Student: A phenylalanine sits in a loop of the target, beside an arginine and near helical surfaces. The protein is a transcriptional repressor from Candidatus Aminicenantes bacterium.

Its sequence is: MKRKELVLQKIRETGFRLTPQRLAIVEYLIGNREHPSVEKIYSDLKPKYPMLSLSTVYNTVKVLKAIGEIQELTISEDRVYLEPNLQPHYHFLCLECGRIYDIWPEGEMLPTRINGHEVRQVQVYYYGVCANCQKKSKAAS

The starting nanobody is: QVQLQESGGGLVQAGGSLRLSCAASGSTSFIPIMGWYRQAPGKQREFVAISIGGLTQYAGSVKGRFTISRDNAKNTVYLQMNSLEPEDTAVYYCNVWHRGERYWGQGTQVTVSA

In silico complex, binder last:
């Protein structure tokens, strides 16, 4: 069974109704590798779903978070980005272009305990200038 | 590990009201999804109502008569049941989703007499 189908079944178990708009949000987000914000999902889906509201997107994201199918990235102070891939990894934000890249730690093990504290989540954010922006800057000079 | 404790069930005459409560313990963090299901004798468990933050949804059979509400400081969800009918007789179960896991209460009996 594909992950999207399992996620949809899990949502139905909550009692949350899967309207066509809510289904479109789930299908947009699950498997997405571009780390969309709620605002990005809304703007991309609005042309096809003219009655879509921001609150519909927020509420669908809340359900996906609560059932453990996505997490939020607070890599930027002014908006929240969404990560549907729950395999442990890190993120890089390019300060020039604003793209968020997945960073996969080679051979690193995420700790389950630190100084007697139980670790339930690890987030590492890198900030800098991505390789693509560095190439563009060098070509312009 | 979340533990759920329902209360407020009992016997009531048709047309009466009851208020169910379900307190979640074992976590002090916010619980985004809290709701109610019920099971009548010889029937499958059915959805009654859900609260997702400020969003509420109801089964058609209870819409307009039942109201779900919550106290986030106490991690407690309520079900106000008005205009009760004999068909509402069931065991009512609290249900929550917390950090990707689903939890059930042990249930509270509601009996509506004609």
């Amino acid at each position: 069974m594909k992950r999207k189908e399992l996620v949809l079944q899990k949502i139905r178990e909550t009692g949350f109704r899967l309207t066509p708009q809510r289904l479109a949000i789930v299908e947009y987000l699950i498997g997405n590798r571009e780390h969309p914000s709620v605002e990005k999902i809304y703007s991309d889906l609005k042309p096809k779903y003219p009655m879509l509201s921001l609150s519909t997107v927020y509420n669908t994201v809340k359900v996906l978070k609560a059932i453990g199918e996505i997490q939020e990235l607070t890599i930027s102070e002014d908006r929240v980005y969404l990560e549907p891939n729950l395999q442990p990894h890190y993120h890089f934000l390019c300060l020039e272009c604003g793209r968020i890249y997945d960073i996969w730690p080679e051979g690193e093990m995420l700790p389950t305990r630190i100084n007697g504290h139980e670790v339930r989540q690890v987030q590492v954010y890198y900030y800098g200038v991505c390789a693509n922006c560095q190439k563009k800057s060098k070509a312009a000079s | 590990q979340v533990q759920l404790q329902e209360s407020g069930g009992g016997l009531v005459q048709a047309g009466g009201s009851l208020r169910l409560s379900c307190a979640a313990s074992g976590s002090t963090s916010f619980i985004p999804i809290m709701g109610w299901y019920r099971q009548a004798p010889g029937k499958q468990r059915e959805f009654v109502a859900i609260s997702i933050g400020g969003l509420t949804q109801y089964a058609g059979s209870v819409k307009g008569r039942f109201t779900i509400s919550r106290d986030n400081a106490k991690n407690t969800v309520y079900l106000q049941m008005n205009s009760l009918e004999p068909e509402d007789t069931a065991v009512y179960y609290c249900n929550v989703w917390h950090r990707g896991e689903r939890y059930w209460g042990q249930g509270t009996q509601v009996t509506v007499s004609a």

How are changes to the nanobody judged?

Tutor: Structures and outcomes alike are computed, not measured in the lab. Each trial is compared with the parent sequence, the best design so far.

Student: The binder's R99, in CDR3, lies near the target's R120, another positive charge. If we make R99F, do we lose affinity?

Tutor: No, predicted affinity is kept. F99 only grazes target A66 and R120, while binder Q57 loses its hydrogen bonds to target G15 and R22, perhaps offsetting any relief from repulsion. R99 stays.

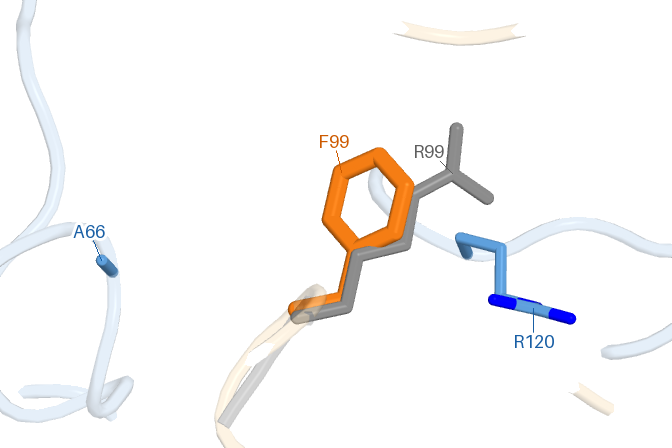
R99F near target A66 and R120, with the old side chain gray, the new one orange and target residues blue. In every panel, a dashed line is a polar contact in that particular model; the text counts only contacts that most of the models share.

Student: L55, in CDR2, rests against target F16, that loop phenylalanine, and N59. How does L55N fare?

Tutor: It fares far worse in the prediction, with no reliable binding position. A polar amide probably covers the aromatic ring poorly.

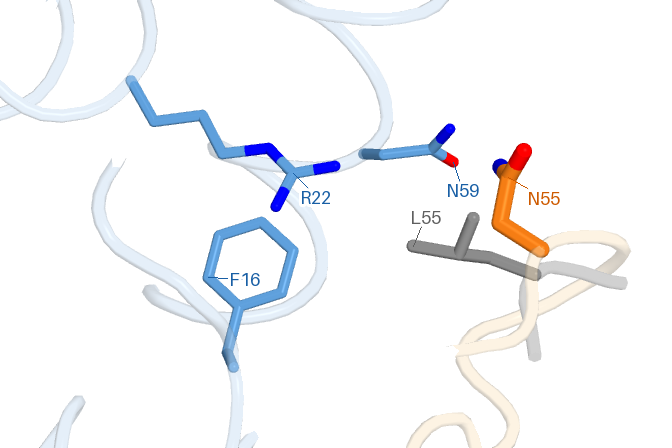
L55N with target F16, R22 and N59.

Student: I52, also in CDR2, contacts target F16, K62 and V63, and R99 neighbors target R120. Is I52T+R99E predicted to be the better binder?

Tutor: No, it is predicted far worse, and its placement is uncertain. Threonine may be too polar for that hydrophobic patch, but neither change is tested alone.

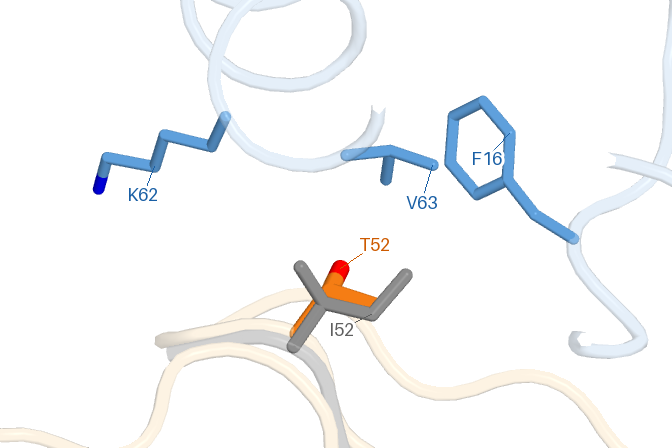
I52T with target F16, K62 and V63.

Student: I52V+G54T alters that same isoleucine and a CDR2 glycine with no stable contact. Which binds more tightly, the variant or the parent sequence?

Tutor: The variant, by prediction, so it becomes the parent sequence. V52 keeps target K62 and V63 but leaves F16, and T54 makes no lasting contact. These contacts don't explain the gain.

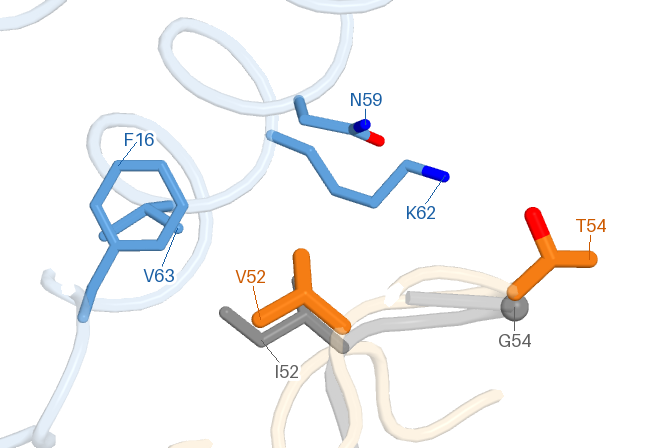
I52V+G54T with target F16, N59, K62 and V63.

Student: V52 now meets target K62 and V63, and binder G53 brushes K62. Is V52F+G53N an upgrade or a downgrade?

Tutor: A large predicted downgrade, with no dependable complex. Both residues grow, so crowding against the target helix is plausible.

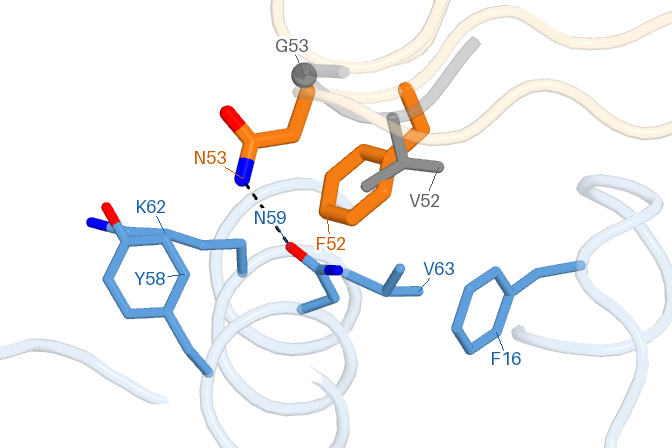
V52F+G53N with the target's F16, Y58, N59, K62 and V63.

Student: L55 still lies against target F16 and N59. If L55A were made, would binding suffer?

Tutor: Yes, predicted binding would suffer. A55 hardly reaches target R22 and N59, and binder P32 and V52 lose their packing against target K62. Alanine seems too short to replace leucine in this setting.

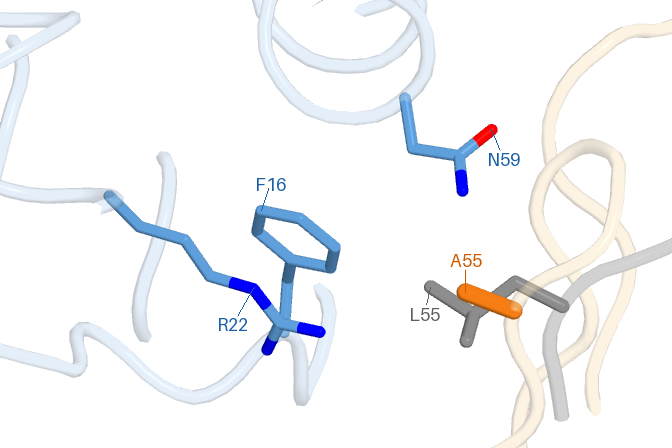
L55A with target F16, R22 and N59.

Student: The binder's Y58, in CDR2, only skims target R17. Does Y58N cost us affinity?

Tutor: No, modelled affinity holds. N58 skims R17 too, suggesting the ring contributes little. The parent sequence keeps Y58.

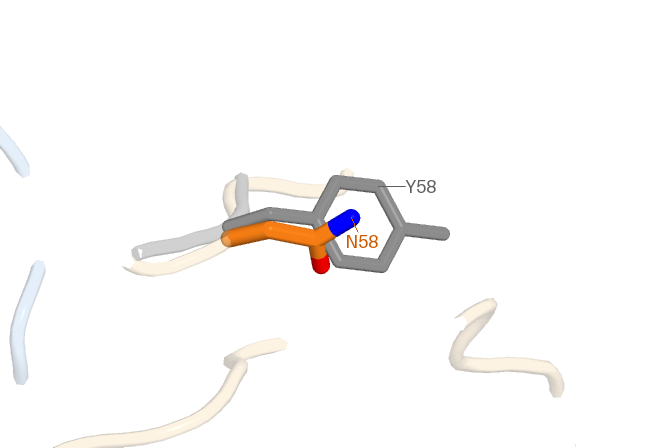
Y58N, with no target residue close enough to draw.

Student: Q57, in CDR2, leans on target F16 and R17 and hydrogen-bonds to R22 and the G15 backbone. How does Q57E fare?

Tutor: It fares better in the prediction and is carried forward. E57 forms a salt bridge with target R22 and a hydrogen bond to the R17 backbone. Glutamate is about the size of glutamine, and its negative charge likely suits this arginine-rich spot.

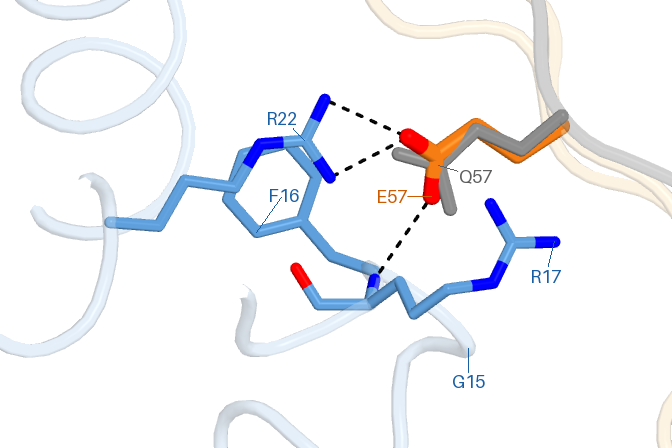
Q57E with target G15, F16, R17 and R22.

Student: Back to V52, against target K62 and V63. Is V52W predicted to bind better?

Tutor: No, far worse, and no trustworthy arrangement emerges. The bulky indole probably cannot fit where valine and isoleucine do.

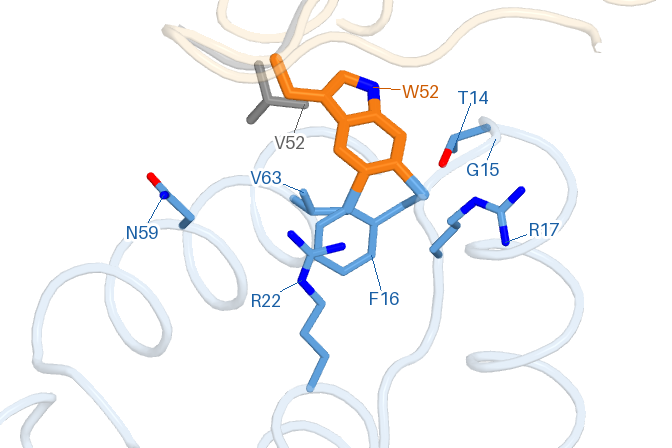
V52W with target T14, G15, F16, R17, R22, N59 and V63.

Student: I50, in CDR2, sits against target T14. Which binds more tightly, I50K or the parent sequence?

Tutor: The parent sequence, by a wide predicted margin. The variant cannot be placed reliably, perhaps because binding would bury lysine's charge without a partner.

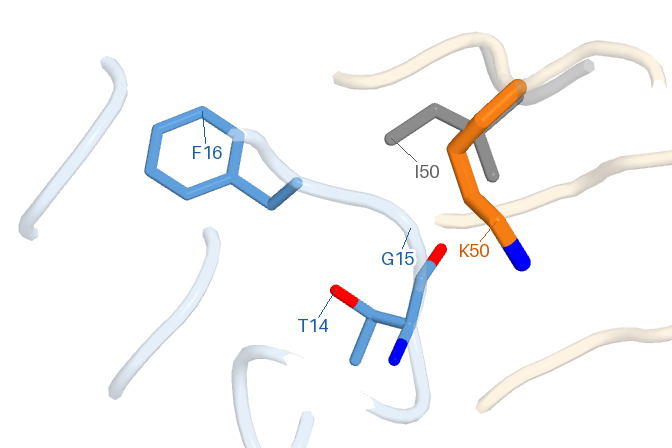
I50K with target T14, G15 and F16.

Student: Besides I50 on target T14, binder Y58 now has a backbone hydrogen bond with target R17. Is I50G+Y58D an upgrade or a downgrade?

Tutor: A steep computed downgrade. G50 has no stable contact and D58 merely grazes R17. Binder E57 gains packing against target F16, while binder R99 approaches the like-charged target R120. A cavity left by glycine could explain the loss, though Y58D may share the blame.

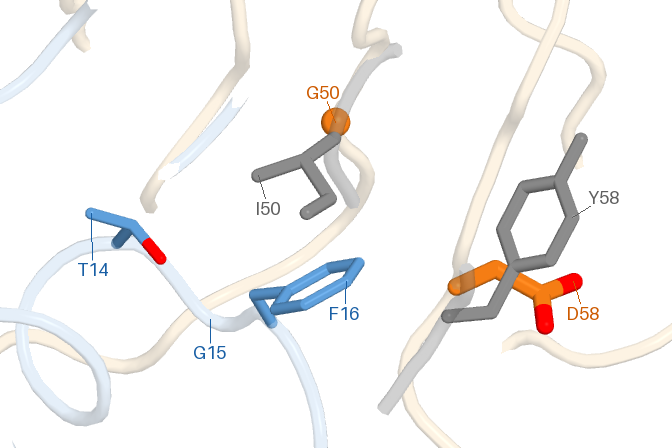
I50G+Y58D with target T14, G15 and F16.

Student: I33, in CDR1, touches target V63 and A66, while L55 covers target F16 and N59. Would binding suffer with I33L+L55A?

Tutor: No, predicted binding would actually improve, and both changes are kept. L33 adds target T14 to its contacts, and A55 rests on target N59. Binder V52 gains target F16, and binder T54 hydrogen-bonds to N59. Binder P32 does leave target A66, and binder E57 loses its bond to the target R17 backbone. Since L55A alone hurts in the earlier trial, L33 may reseat the interface so that alanine fits, but the E57 acquired in between could also matter.

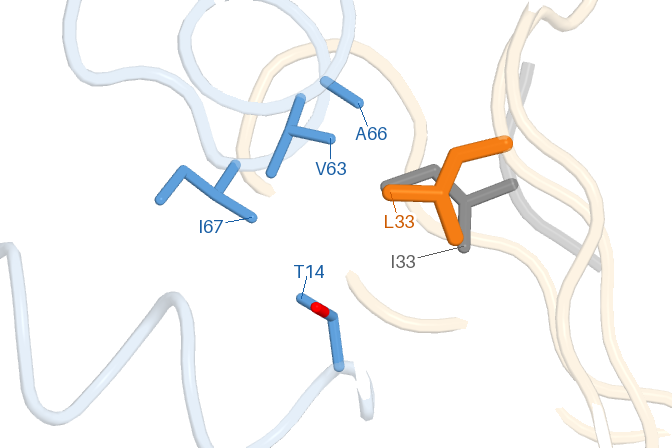
I33L with target T14, V63, A66 and I67.

Student: E57 now forms salt bridges with target R17 and R22, and H98, in CDR3, brushes target A66. If we make E57D+H98N, do we lose affinity?

Tutor: No, expected affinity is kept, and the parent sequence stands. D57 retains both bridges and bonds to the R17 backbone, and N98 still brushes A66, though binder I50 loses target G15 and F16. Charge appears to matter more than length at 57.

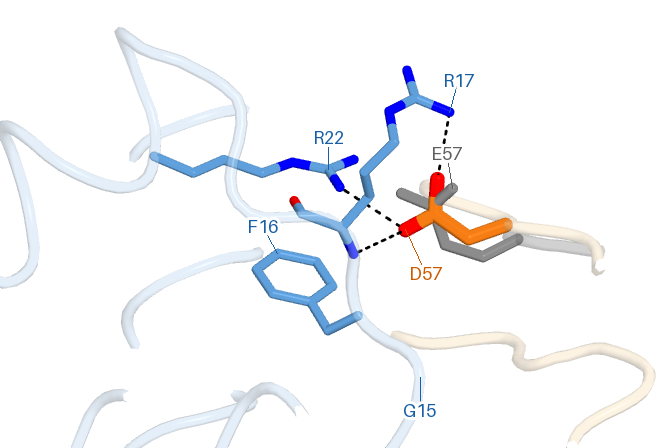
E57D with target G15, F16, R17 and R22.

Student: R99 now shares a backbone-to-backbone hydrogen bond with target A66. How does R99N fare?

Tutor: About equally in the prediction, so it isn't adopted. N99 makes the same bond, presumably because it needs no particular side chain.

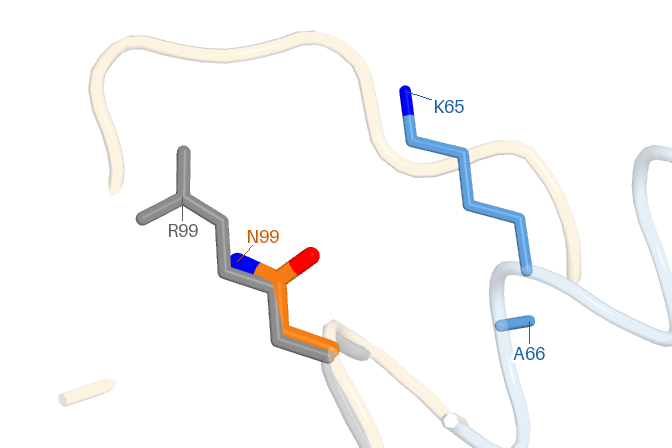
R99N with target K65 and A66.

Student: S29, in CDR1, has no persistent contact, and E101, in CDR3, just reaches target A66. Is S29G+E101T predicted to be the better binder?

Tutor: No, it is predicted comparable, and is set aside. G29 and T101 engage just as little, so both positions seem peripheral.

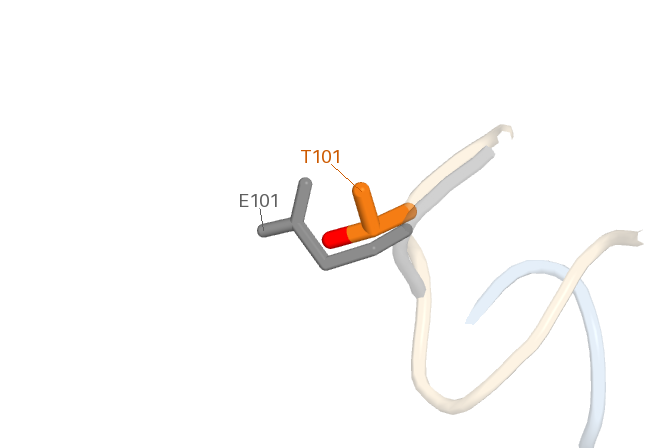
E101T, with no target residue near enough to show.

Student: P32, in CDR1, lies against target K62, and T54 hydrogen-bonds to target N59. Which binds more tightly, P32E+T54G or the parent sequence?

Tutor: Neither; they look equivalent as modelled, so the parent sequence remains. E32 still contacts K62, while G54 only skims N59. Either those hydrogen bonds are dispensable, or glutamate beside lysine compensates.

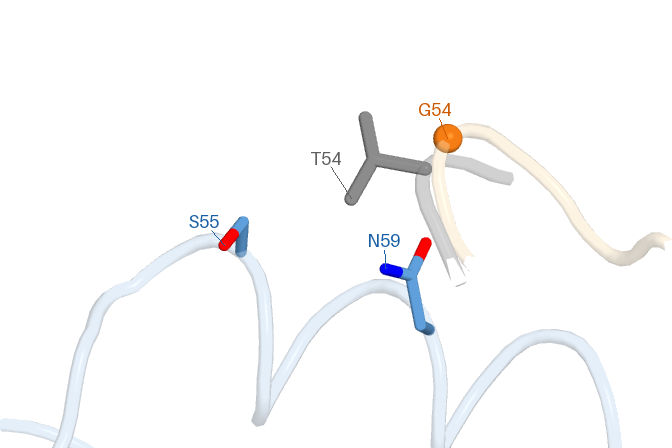
T54G with target S55 and N59.

Student: S29T+T54L replaces the noncontacting serine and that same threonine on target N59. Upgrade or downgrade?

Tutor: A predicted downgrade. Neither new residue holds a contact, binder L33 loses target V63, and binder A55 loses N59. Leucine beside polar N59 is the likelier cause, although the trial doesn't isolate it.

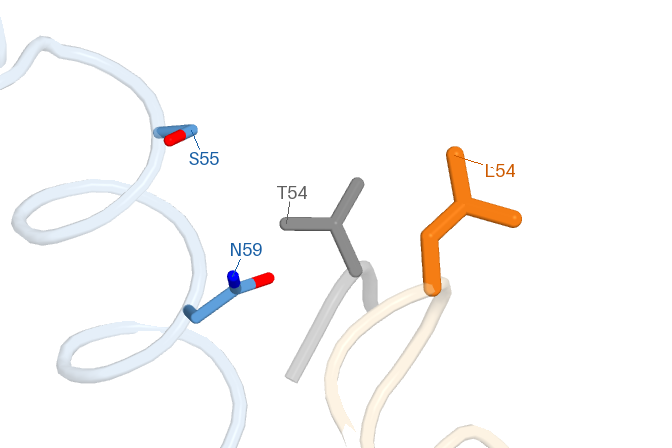
T54L with target S55 and N59.

Student: Which design is best overall?

Tutor: The one carrying I33L+I52V+G54T+L55A+Q57E. It is predicted to bind far better than the start, with moderate confidence in its interface.

Its sequence is: QVQLQESGGGLVQAGGSLRLSCAASGSTSFIPLMGWYRQAPGKQREFVAISVGTATEYAGSVKGRFTISRDNAKNTVYLQMNSLEPEDTAVYYCNVWHRGERYWGQGTQVTVSA

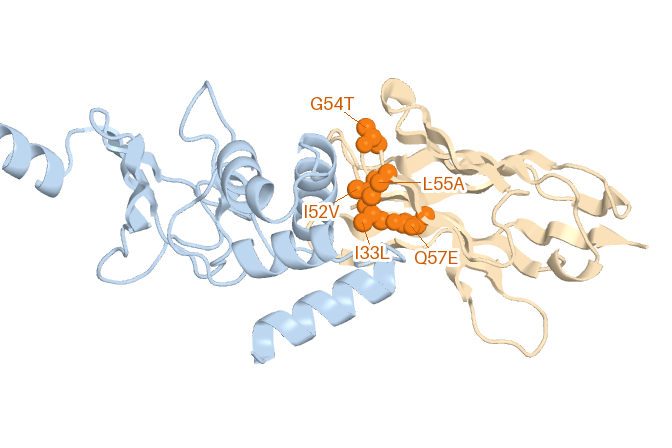
The final complex, with the target pale blue, the binder pale orange and side chains that differ from the start as orange spheres.

Student: So what does this target want from a binder?

Tutor: The predictions favor modest aliphatic side chains at binder 33, 50 and 52, covering target T14, F16, V63 and A66, and an acidic residue at binder 57 facing target R17 and R22. Near target N59 they favor a small residue at 54, and alanine at 55 succeeds only in the design with L33 and E57.

Around that core, binder W97 lies against target K10, T14, A66 and I67, and binder F47 against target G15. Binder Y37 and R102 bond to the target E13 backbone, and the backbones of binder 99 and 100 bond to A66. Of these, only 99 is varied, and it seems tolerant.

The predictions argue against aromatic bulk at 52, lysine at 50 and asparagine at 55. Threonine at 52, glycine at 50 and leucine at 54 also look unfavorable, though that evidence comes only from paired changes.